Side-chain preferences of an antibody Fv against the glucitol operon activator protein

A binder to this site on the Escherichia coli glucitol operon activator protein must cover nonpolar side chains that lie among charged groups, amides and exposed backbone. Burying the former is generally favorable, while the latter need new partners for any water they lose. The Fv variants below are ranked against this mixed surface. Every structure is computed, and every effect comes from comparing modelled interfaces rather than from measurement.

Target sequence: MVSALITVAVIAWCAQLALGGWQISRFNRAFDTLCQQGRVGVGRSSGRFKPRVVVAIALDDQQRIVDTLFMKGLTVFARPQKIPAITGMHAGDLQPDVIFPHDPLSQNALSLALKLKRG

Starting Fv: VH: QVQLVQSGAEVKKPGASVKVSCKASGYSITLLLIHWVRQAPGQGLEWMGRIFPKLGITKYAPRLQDRVTMTRDTSTSTVYMELSSLRSEDTAVYYCARLLKYGSERDYWGQGTTVTVSS VL: DVVMTQSPLSLPVTLGQPASISCKSSQSLDEGDFPSDLNWFQQRPGQSPRRLIYEASNRSSGVPDRFSGSGSGTDFTLKISRVEAEDVGVYYCMQMTQTPYTFGQGTRLEIK

Here is the predicted structure of the unmutated complex.
């Protein structure tokens, strides 16, 4: 009984490490694709006992959004997503509360990403 | 180059409604966020709200929230501002505008629409 | 709501002399390490407003070097180093840090 419990715990721990590595690899591939399309702004946001949020946007030479990356979650199962509603818009036209009306962490992450002229 | 062309002057009685149009040319309205700003005679500027035409999402100034409605018609590249229950203090020039938040590109302002509320 | 208070409200100035307009907010407009979203607009007689300054200190494209903005927190200033005849009009500060976006009362600049 004790050795079976230890074995299950080790398998679960290794599975969690593998899923985390796979998640990081998926994010890095999505981010690399984003960087090939233009200049990228990145914003991260977290809070006490709240999910971690990452927003990245790719801009062309005219400050228009050509691609996006959005990831929100507490676990290794969170996946990179797109924000298609804002593609093609000028970065200066966006206001984060329009895109994420009830999600302050995502609003903050997008706001940081939109301040690209510094970075 | 973006141009914002507004509908013509209107004279209304107290209690009526007015609907002002703002048409974008040289750019799709669905790629913009449009603000409405008014200016009473001899007075300063007042922000009334904004609309994101692609999704129809609006934000109104709390003072006007009960009386203002902003809509769009993407097929004609036009947004509308409707103000109901008109009062004499609603006499003003009404502007639609593209106001950039984090950029160096120029704003675009409509020519203004004079609305006169008189008995 | 953030209240924006300008002073002076009327500013007669001799041609070629400097002018200074103050704008104070009822709440801090600080955005951490980023510039405040405080804007200055000029409205010439009979025209739509024109943005002169964005993010407190950046001149918009096509705005002459004689215009400059400064400030942080609650206190902001627009300066014209050398007033010209074309500068006549009303100047507004505007915050875009939080909705509802709000303007100052305006400062009417006139040539003596």
């Amino acid at each position: 009984m004790v050795s079976a419990l230890i074995t299950v715990a080790v398998i679960a721990w290794c599975a969690q490490l593998a899923l985390g590595g796979w998640q990081i690899s998926r994010f890095n591939r999505a981010f690399d694709t984003l960087c090939q399309q233009g200049r990228v702004g990145v914003g991260r946001s977290s809070g006490r006992f709240k999910p971690r949020v990452v927003v990245a946007i790719a801009l062309d030479d005219q400050q228009r959004i050509v691609d996006t990356l959005f990831m929100k979650g507490l676990t290794v199962f969170a996946r990179p997503q797109k924000i298609p509603a804002i593609t093609g818009m000028h970065a200066g036209d966006l206001q984060p509360d329009v895109i994420f009306p009830h999600d302050p962490l995502s609003q903050n992450a997008l706001s940081l990403a939109l301040k690209l002229k510094r970075g | 180059q973006v141009q914002l062309v507004q509908s013509g002057a209107e004279v209304k009685k107290p209690g009526a409604s007015v609907k002002v149009s703002c048409k974008a040319s040289g750019y799709s309205i669905t790629l913009l966020l449009i603000h409405w700003v008014r200016q009473a005679p001899g007075q300063g500027l007042e922000w009334m709200g904004r609309i994101f035409p692609k999704l129809g999402i609006t934000k109104y100034a709390p003072r006007l929230q009960d009386r203002v409605t902003m809509t769009r018609d993407t097929s004609t590249s036009t947004v509308y501002m409707e103000l109901s229950s008109l009062r004499s203090e609603d006499t003003a020039v009404y502007y639609c505008a593209r106001l950039l938040k984090y950029g160096s590109e120029r704003d675009y302002w409509g020519q203004g629409t004079t609305v006169t509320v008189s008995s | 709501d953030v209240v924006m208070t300008q002073s002076p409200l009327s500013l007669p100035v001799t041609l070629g002399q400097p002018a200074s307009i103050s704008c104070k907010s009822s709440q801090s407009l600080d955005e951490g390490d980023f510039p405040s979203d405080l804007n200055w607009f000029q409205q010439r007689p009979g025209q739509s407003p024109r943005r002169l300054i964005y993010e407190a200190s950046n001149r918009s494209s096509g705005v002459p070097d004689r215009f400059s903005g400064s400030g942080s927190g609650t206190d902001f200033t627009l300066k014209i180093s050398r007033v010209e005849a074309e500068d006549v009009g009303v100047y507004y500060c505007m915050q875009m840090t939080q909705t509802p976006y709000t303007f100052g009362q305006g400062t009417r600049l006139e040539i003596k």

Numbering is sequential along each chain. Binder residues are labelled heavy or light, and all others belong to the target. Each design is compared with the parent sequence, meaning the best one up to that point.

1. The first design combines heavy leucine 33 to isoleucine, heavy isoleucine 57 to alanine and light glutamate 31 to phenylalanine. Predicted binding is slightly enhanced. In CDR-H1, heavy Ile33 keeps the leucine's contact with Gln95 and trades Asp93 for the nonpolar Met89 and Leu94. Heavy Ala57 in CDR-H2 only grazes Val98, against which the isoleucine rests. In CDR-L1, light Phe31 gives up a salt bridge to Lys115 and lies against that residue and Leu112. Better nonpolar matching may explain the gain, though no swap is isolated. All three are carried forward.

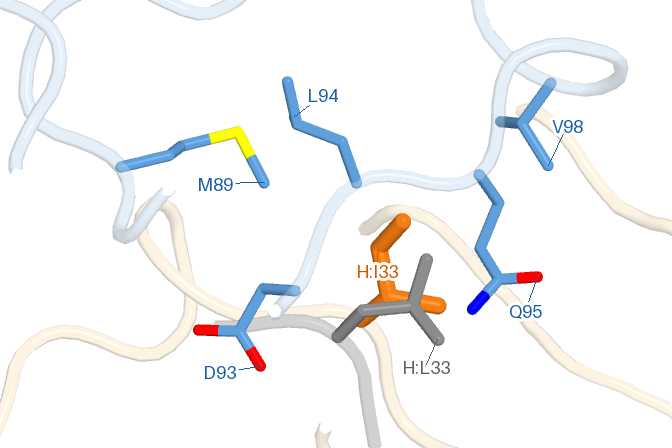
Heavy leucine 33 (gray) to isoleucine (orange), with target Met89, Asp93, Leu94 and Gln95 in blue. Throughout, dashed lines are the polar contacts of just the one model drawn; the text counts only contacts that most of the models share.

2. With heavy arginine 98 to lysine in place, the binder is predicted to underperform the parent sequence slightly. Either side chain at this CDR-H3 position forms a salt bridge with Asp93. Other contacts shift both ways, and the losses include that of heavy Leu100 with Asp93. The broader guanidinium group may organize this region better than an amine, and arginine stays.

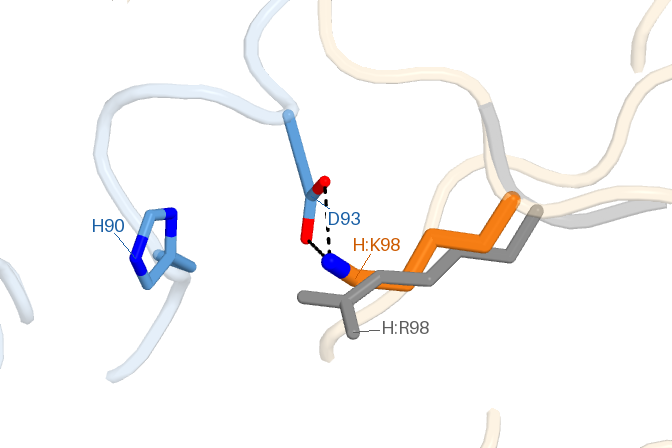
Heavy arginine 98 to lysine, beside target His90 and Asp93.

3. The design carrying heavy leucine 31 to asparagine and light serine 36 to alanine is expected to associate about as readily as the parent sequence. Heavy Leu31 in CDR-H1 leans on Gly88, whereas asparagine also hydrogen bonds to its backbone and reaches Met89. Light position 36 makes no lasting target contact in either form. The new bond may only repay the cost of desolvating the amide, and neither swap is kept.

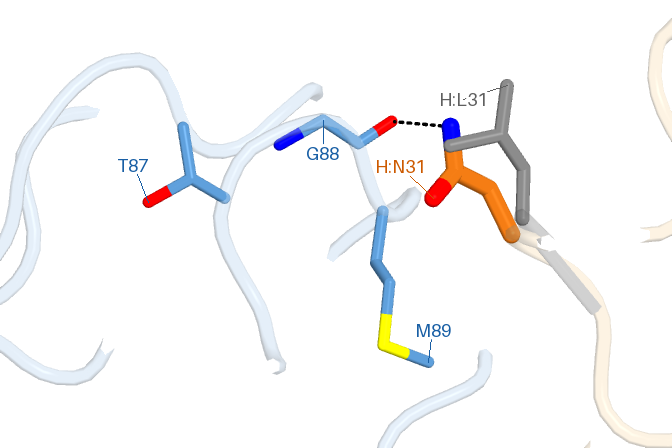
Heavy leucine 31 to asparagine, near target Thr87, Gly88 and Met89.

4. Given heavy leucine 31 to tyrosine and heavy arginine 106 to aspartate, predicted binding drops sharply. In the parent, heavy Leu31 meets Gly88, while heavy Arg106 in CDR-H3 has no regular target partner. The variant cannot be placed reliably, so its contacts are unknown. A bulky ring might crowd the target loop, or the charge reversal might disturb CDR-H3. Both swaps are dropped.

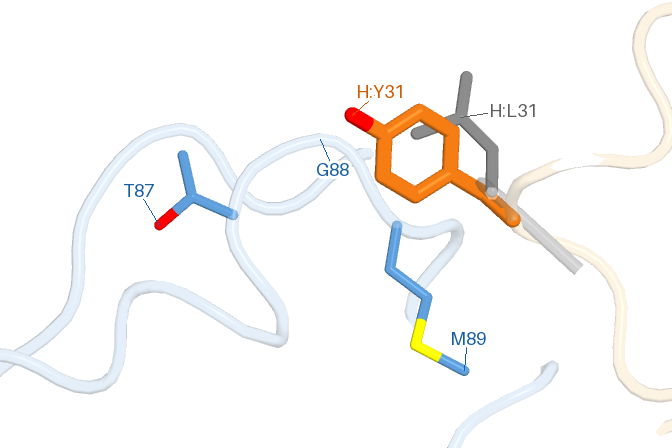
Heavy leucine 31 to tyrosine, with target Thr87, Gly88 and Met89.

5. Once heavy leucine 31 to asparagine, heavy glycine 103 to tyrosine and light tyrosine 101 to phenylalanine are introduced, the modelled interaction persists essentially unaltered. Heavy Asn31 again bonds to the Gly88 backbone. Where glycine only brushes Gln63 and His90, heavy Tyr103 in CDR-H3 meets Ala91, Gly92 and Arg118 and hydrogen bonds to the Leu114 backbone. Light Phe101 in CDR-L3 touches Gln95 without the tyrosine's hydrogen bond. Losses elsewhere, including heavy Ile33 against Met89, may offset the additions. The parent is retained.

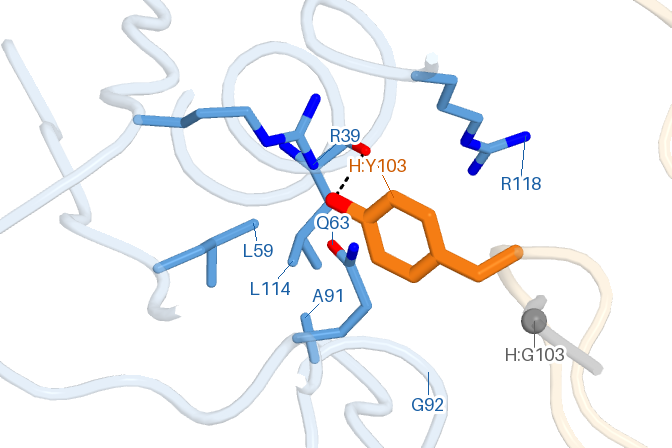
Heavy glycine 103 to tyrosine, among target Gln63, Ala91, Gly92, Leu114 and Arg118.

6. Here light phenylalanine 31 to glutamate and light phenylalanine 34 to leucine are examined. Predicted binding is largely unaffected. Light Glu31 exchanges ring contacts with Leu112 and Lys115 for a salt bridge to the lysine. Light Leu34 covers Leu112 and Lys115, where phenylalanine covers Lys115 and Leu116. Lysine offers both a charged tip and a hydrocarbon stem, which may let CDR-L1 engage it either way. Neither swap is adopted.

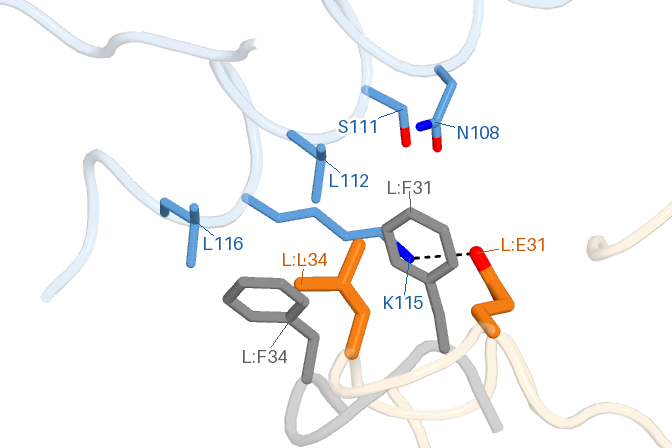
Light phenylalanine 31 to glutamate and phenylalanine 34 to leucine, beside target Leu112, Lys115 and Leu116.

7. With heavy lysine 54 to leucine, heavy leucine 100 to serine and heavy glutamate 105 to tyrosine in place, the binder is predicted to fall far short of the parent sequence. In the parent, heavy Lys54 touches Ala85, heavy Leu100 spans His90, Gly92 and Asp93, and heavy Glu105 pairs with Arg64 while contacting His90. No dependable arrangement emerges for the variant. Losing nonpolar cover and a salt bridge from CDR-H3 is a plausible cause, but the swaps cannot be separated, and all are discarded.

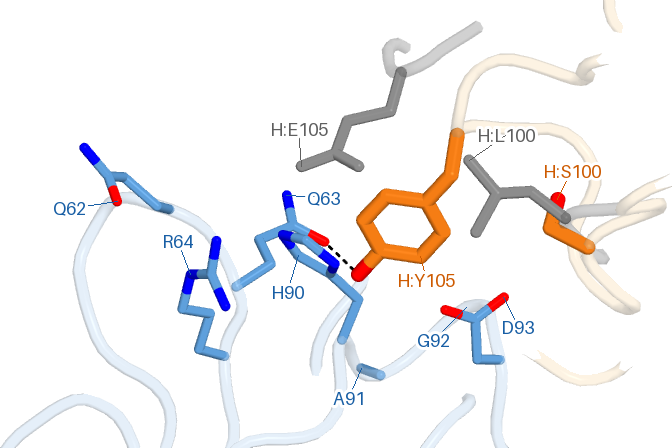
Heavy glutamate 105 to tyrosine and leucine 100 to serine, near target Arg64, His90, Gly92 and Asp93.

8. The design bearing heavy leucine 31 to isoleucine, light threonine 99 to tyrosine and light tyrosine 101 to threonine is expected to associate far less readily than the parent sequence. Its placement is too uncertain to assign contacts. In the parent, heavy Leu31 adjoins Gly88, light Tyr101 hydrogen bonds to Gln95, and light Thr99 has no stable target contact. Threonine may be too short to reach Gln95, although altered branching or added bulk at the other positions could also matter. None is kept.

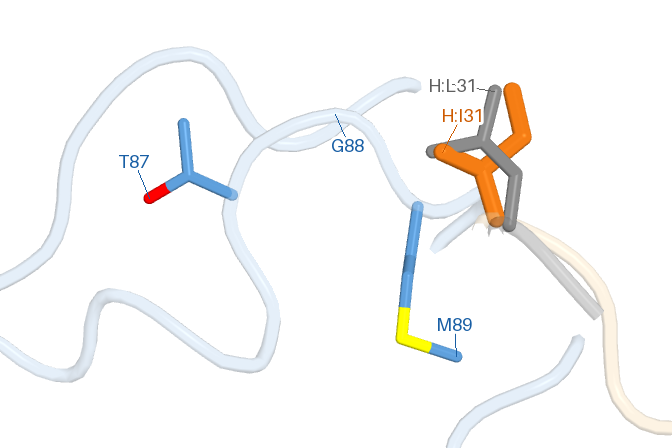
Heavy leucine 31 to isoleucine, beside target Thr87, Gly88 and Met89.

9. Given heavy isoleucine 33 to valine and light methionine 96 to tyrosine, computed binding stays about level. The shorter heavy Val33 keeps Gln95 but loses Met89 and Leu94. In CDR-L3, light Tyr96 hydrogen bonds to Gln95, which methionine scarcely reaches. A polar gain may balance a nonpolar loss, and the parent stands.

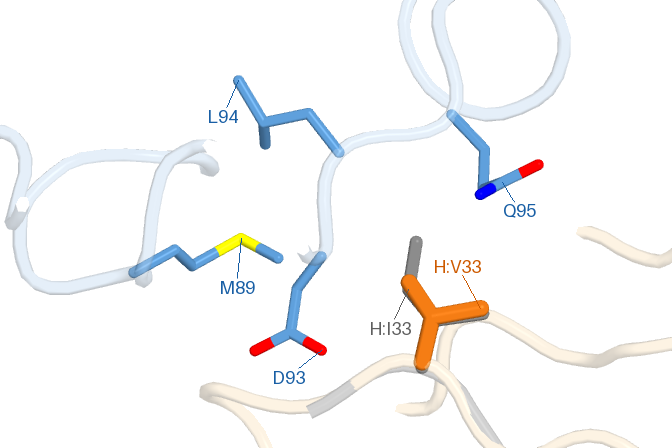
Heavy isoleucine 33 to valine, with target Met89, Asp93, Leu94 and Gln95.

10. Once light phenylalanine 31 to tyrosine is introduced, the predicted interaction strengthens slightly. Both rings lie against Leu112 and Lys115, so the contacts do not explain the difference. A hydroxyl may simply suit the surroundings of a charged lysine. This swap joins the parent sequence.

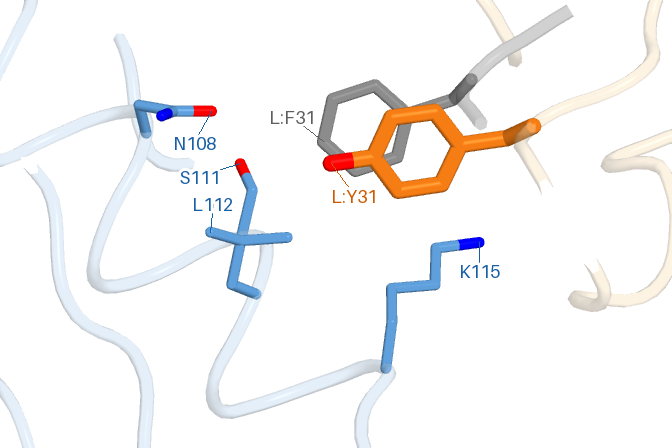
Light phenylalanine 31 to tyrosine, near target Asn108, Ser111, Leu112 and Lys115.

11. Here heavy threonine 30 to leucine is examined. Predicted binding is diminished. Neither residue at this CDR-H1 position holds a contact with the target, which suggests an indirect effect, perhaps on loop shape. Heavy Arg98 fits less closely against Asp93, but heavy Lys54 gains hydrogen bonds to the backbone of Pro84 and Ala85, so the contacts give no clear account. Threonine remains.

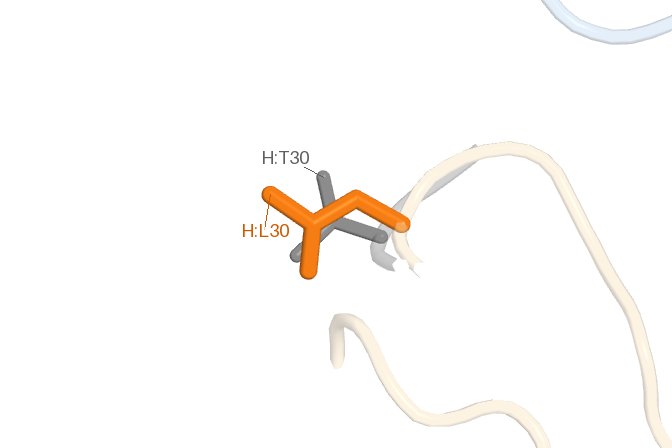
Heavy threonine 30 to leucine, with no target residue near enough to be drawn.

12. With heavy phenylalanine 52 to tryptophan in place, the binder roughly matches the parent sequence in predicted binding. Both rings at this CDR-H2 position cover Ala85, Met89, Val98 and Ile99, and the indole adds Ile86. However, heavy Leu55 parts from Ala85, heavy Ala57 parts from Val98, and heavy Arg50 loses its hydrogen bond to Gln95. The larger ring seems to gain at its neighbors' expense and is not retained.

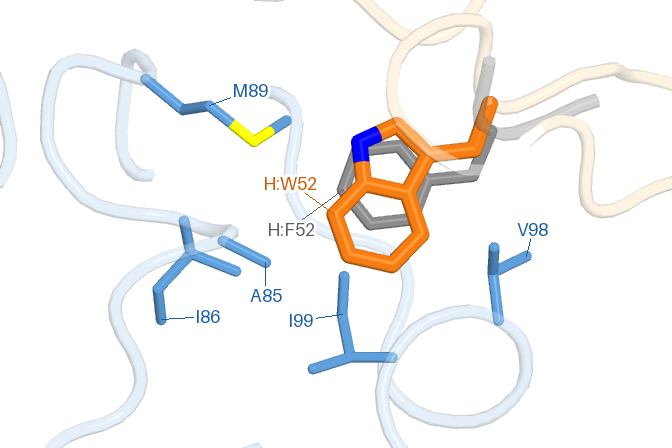
Heavy phenylalanine 52 to tryptophan, among target Ala85, Ile86, Met89, Val98 and Ile99.

13. The design combining heavy arginine 50 to tyrosine and light tyrosine 101 to phenylalanine is expected to associate far more readily than the parent sequence. Heavy Arg50 in CDR-H2 hydrogen bonds to Gln95 and forms a salt bridge with Asp97. Tyrosine instead lies across Gln95, Asp97 and Val98 and hydrogen bonds to the aspartate. Light Phe101 stays against Gln95 but no longer bonds to it. The rings may cover this stretch at a lower desolvation cost. The light swap also appears in design 5 without net benefit, but neither is tested alone, so the gain belongs to the pair. Both are carried forward.

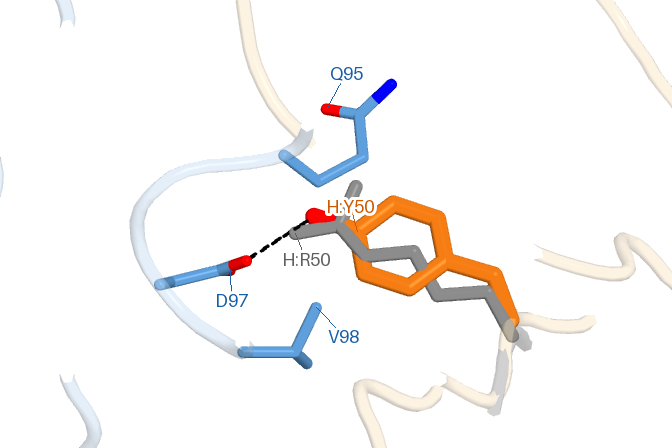
Heavy arginine 50 to tyrosine, beside target Gln95, Asp97 and Val98.

14. Given heavy tyrosine 102 to asparagine and light phenylalanine 34 to lysine, predicted binding drops steeply. In the parent, heavy Tyr102 in CDR-H3 rests on Gln63, Ala91 and Gly92 and hydrogen bonds to the Leu114 backbone, while light Phe34 lies along Lys115 and Lys117. The variant yields no trustworthy geometry. Asparagine probably lacks the ring's reach, and the new lysine may be repelled by those of the target. Neither swap is kept.

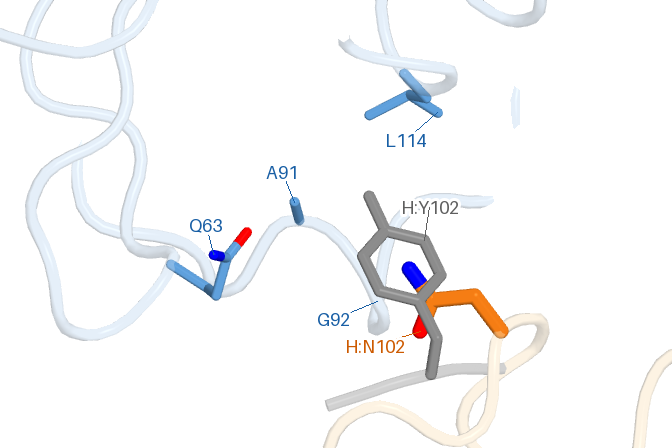
Heavy tyrosine 102 to asparagine, with target Gln63, Ala91, Gly92 and Leu114.

Design 13 is the best overall. It ranks far above the start in predicted binding, although its interface is modelled with only moderate confidence. It carries heavy Ile33, Tyr50 and Ala57 together with light Tyr31 and Phe101.

Final Fv: VH: QVQLVQSGAEVKKPGASVKVSCKASGYSITLLIIHWVRQAPGQGLEWMGYIFPKLGATKYAPRLQDRVTMTRDTSTSTVYMELSSLRSEDTAVYYCARLLKYGSERDYWGQGTTVTVSS VL: DVVMTQSPLSLPVTLGQPASISCKSSQSLDYGDFPSDLNWFQQRPGQSPRRLIYEASNRSSGVPDRFSGSGSGTDFTLKISRVEAEDVGVYYCMQMTQTPFTFGQGTRLEIK

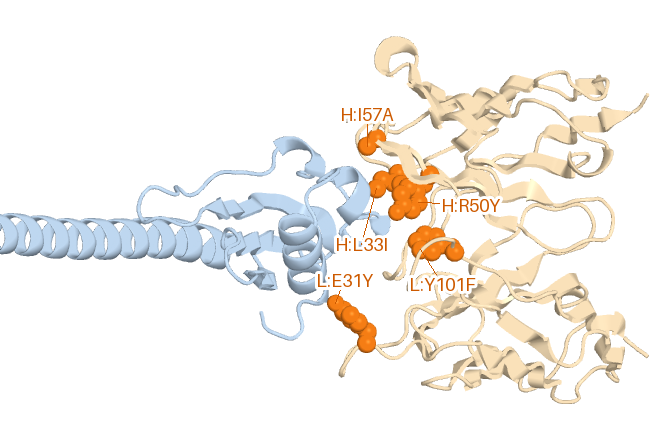
The whole final complex, with the target pale blue, the binder pale orange and side chains that differ from the start as orange spheres.

The predictions favor uncharged rings around Gln95 and Asp97, supplied jointly by heavy Tyr50 and light Phe101. The adjoining patch around Met89 takes nonpolar side chains such as heavy Ile33 and heavy Phe52, and enlarging the latter adds no clear benefit. Near Lys115, tyrosine is slightly preferred to phenylalanine at light 31, and the better-ranked designs keep light 34 nonpolar. In CDR-H3 they retain heavy Leu100 and heavy Tyr102 over Gly92 and heavy Glu105 near Arg64, with arginine slightly preferred to lysine at heavy 98, opposite Asp93. The predictions disfavor leucine at heavy 30. They also disfavor combinations that put small polar residues at heavy 100, heavy 102 or light 101, bring lysine to light 34, or pair heavy Tyr31 with heavy Asp106, although the individual causes remain unresolved.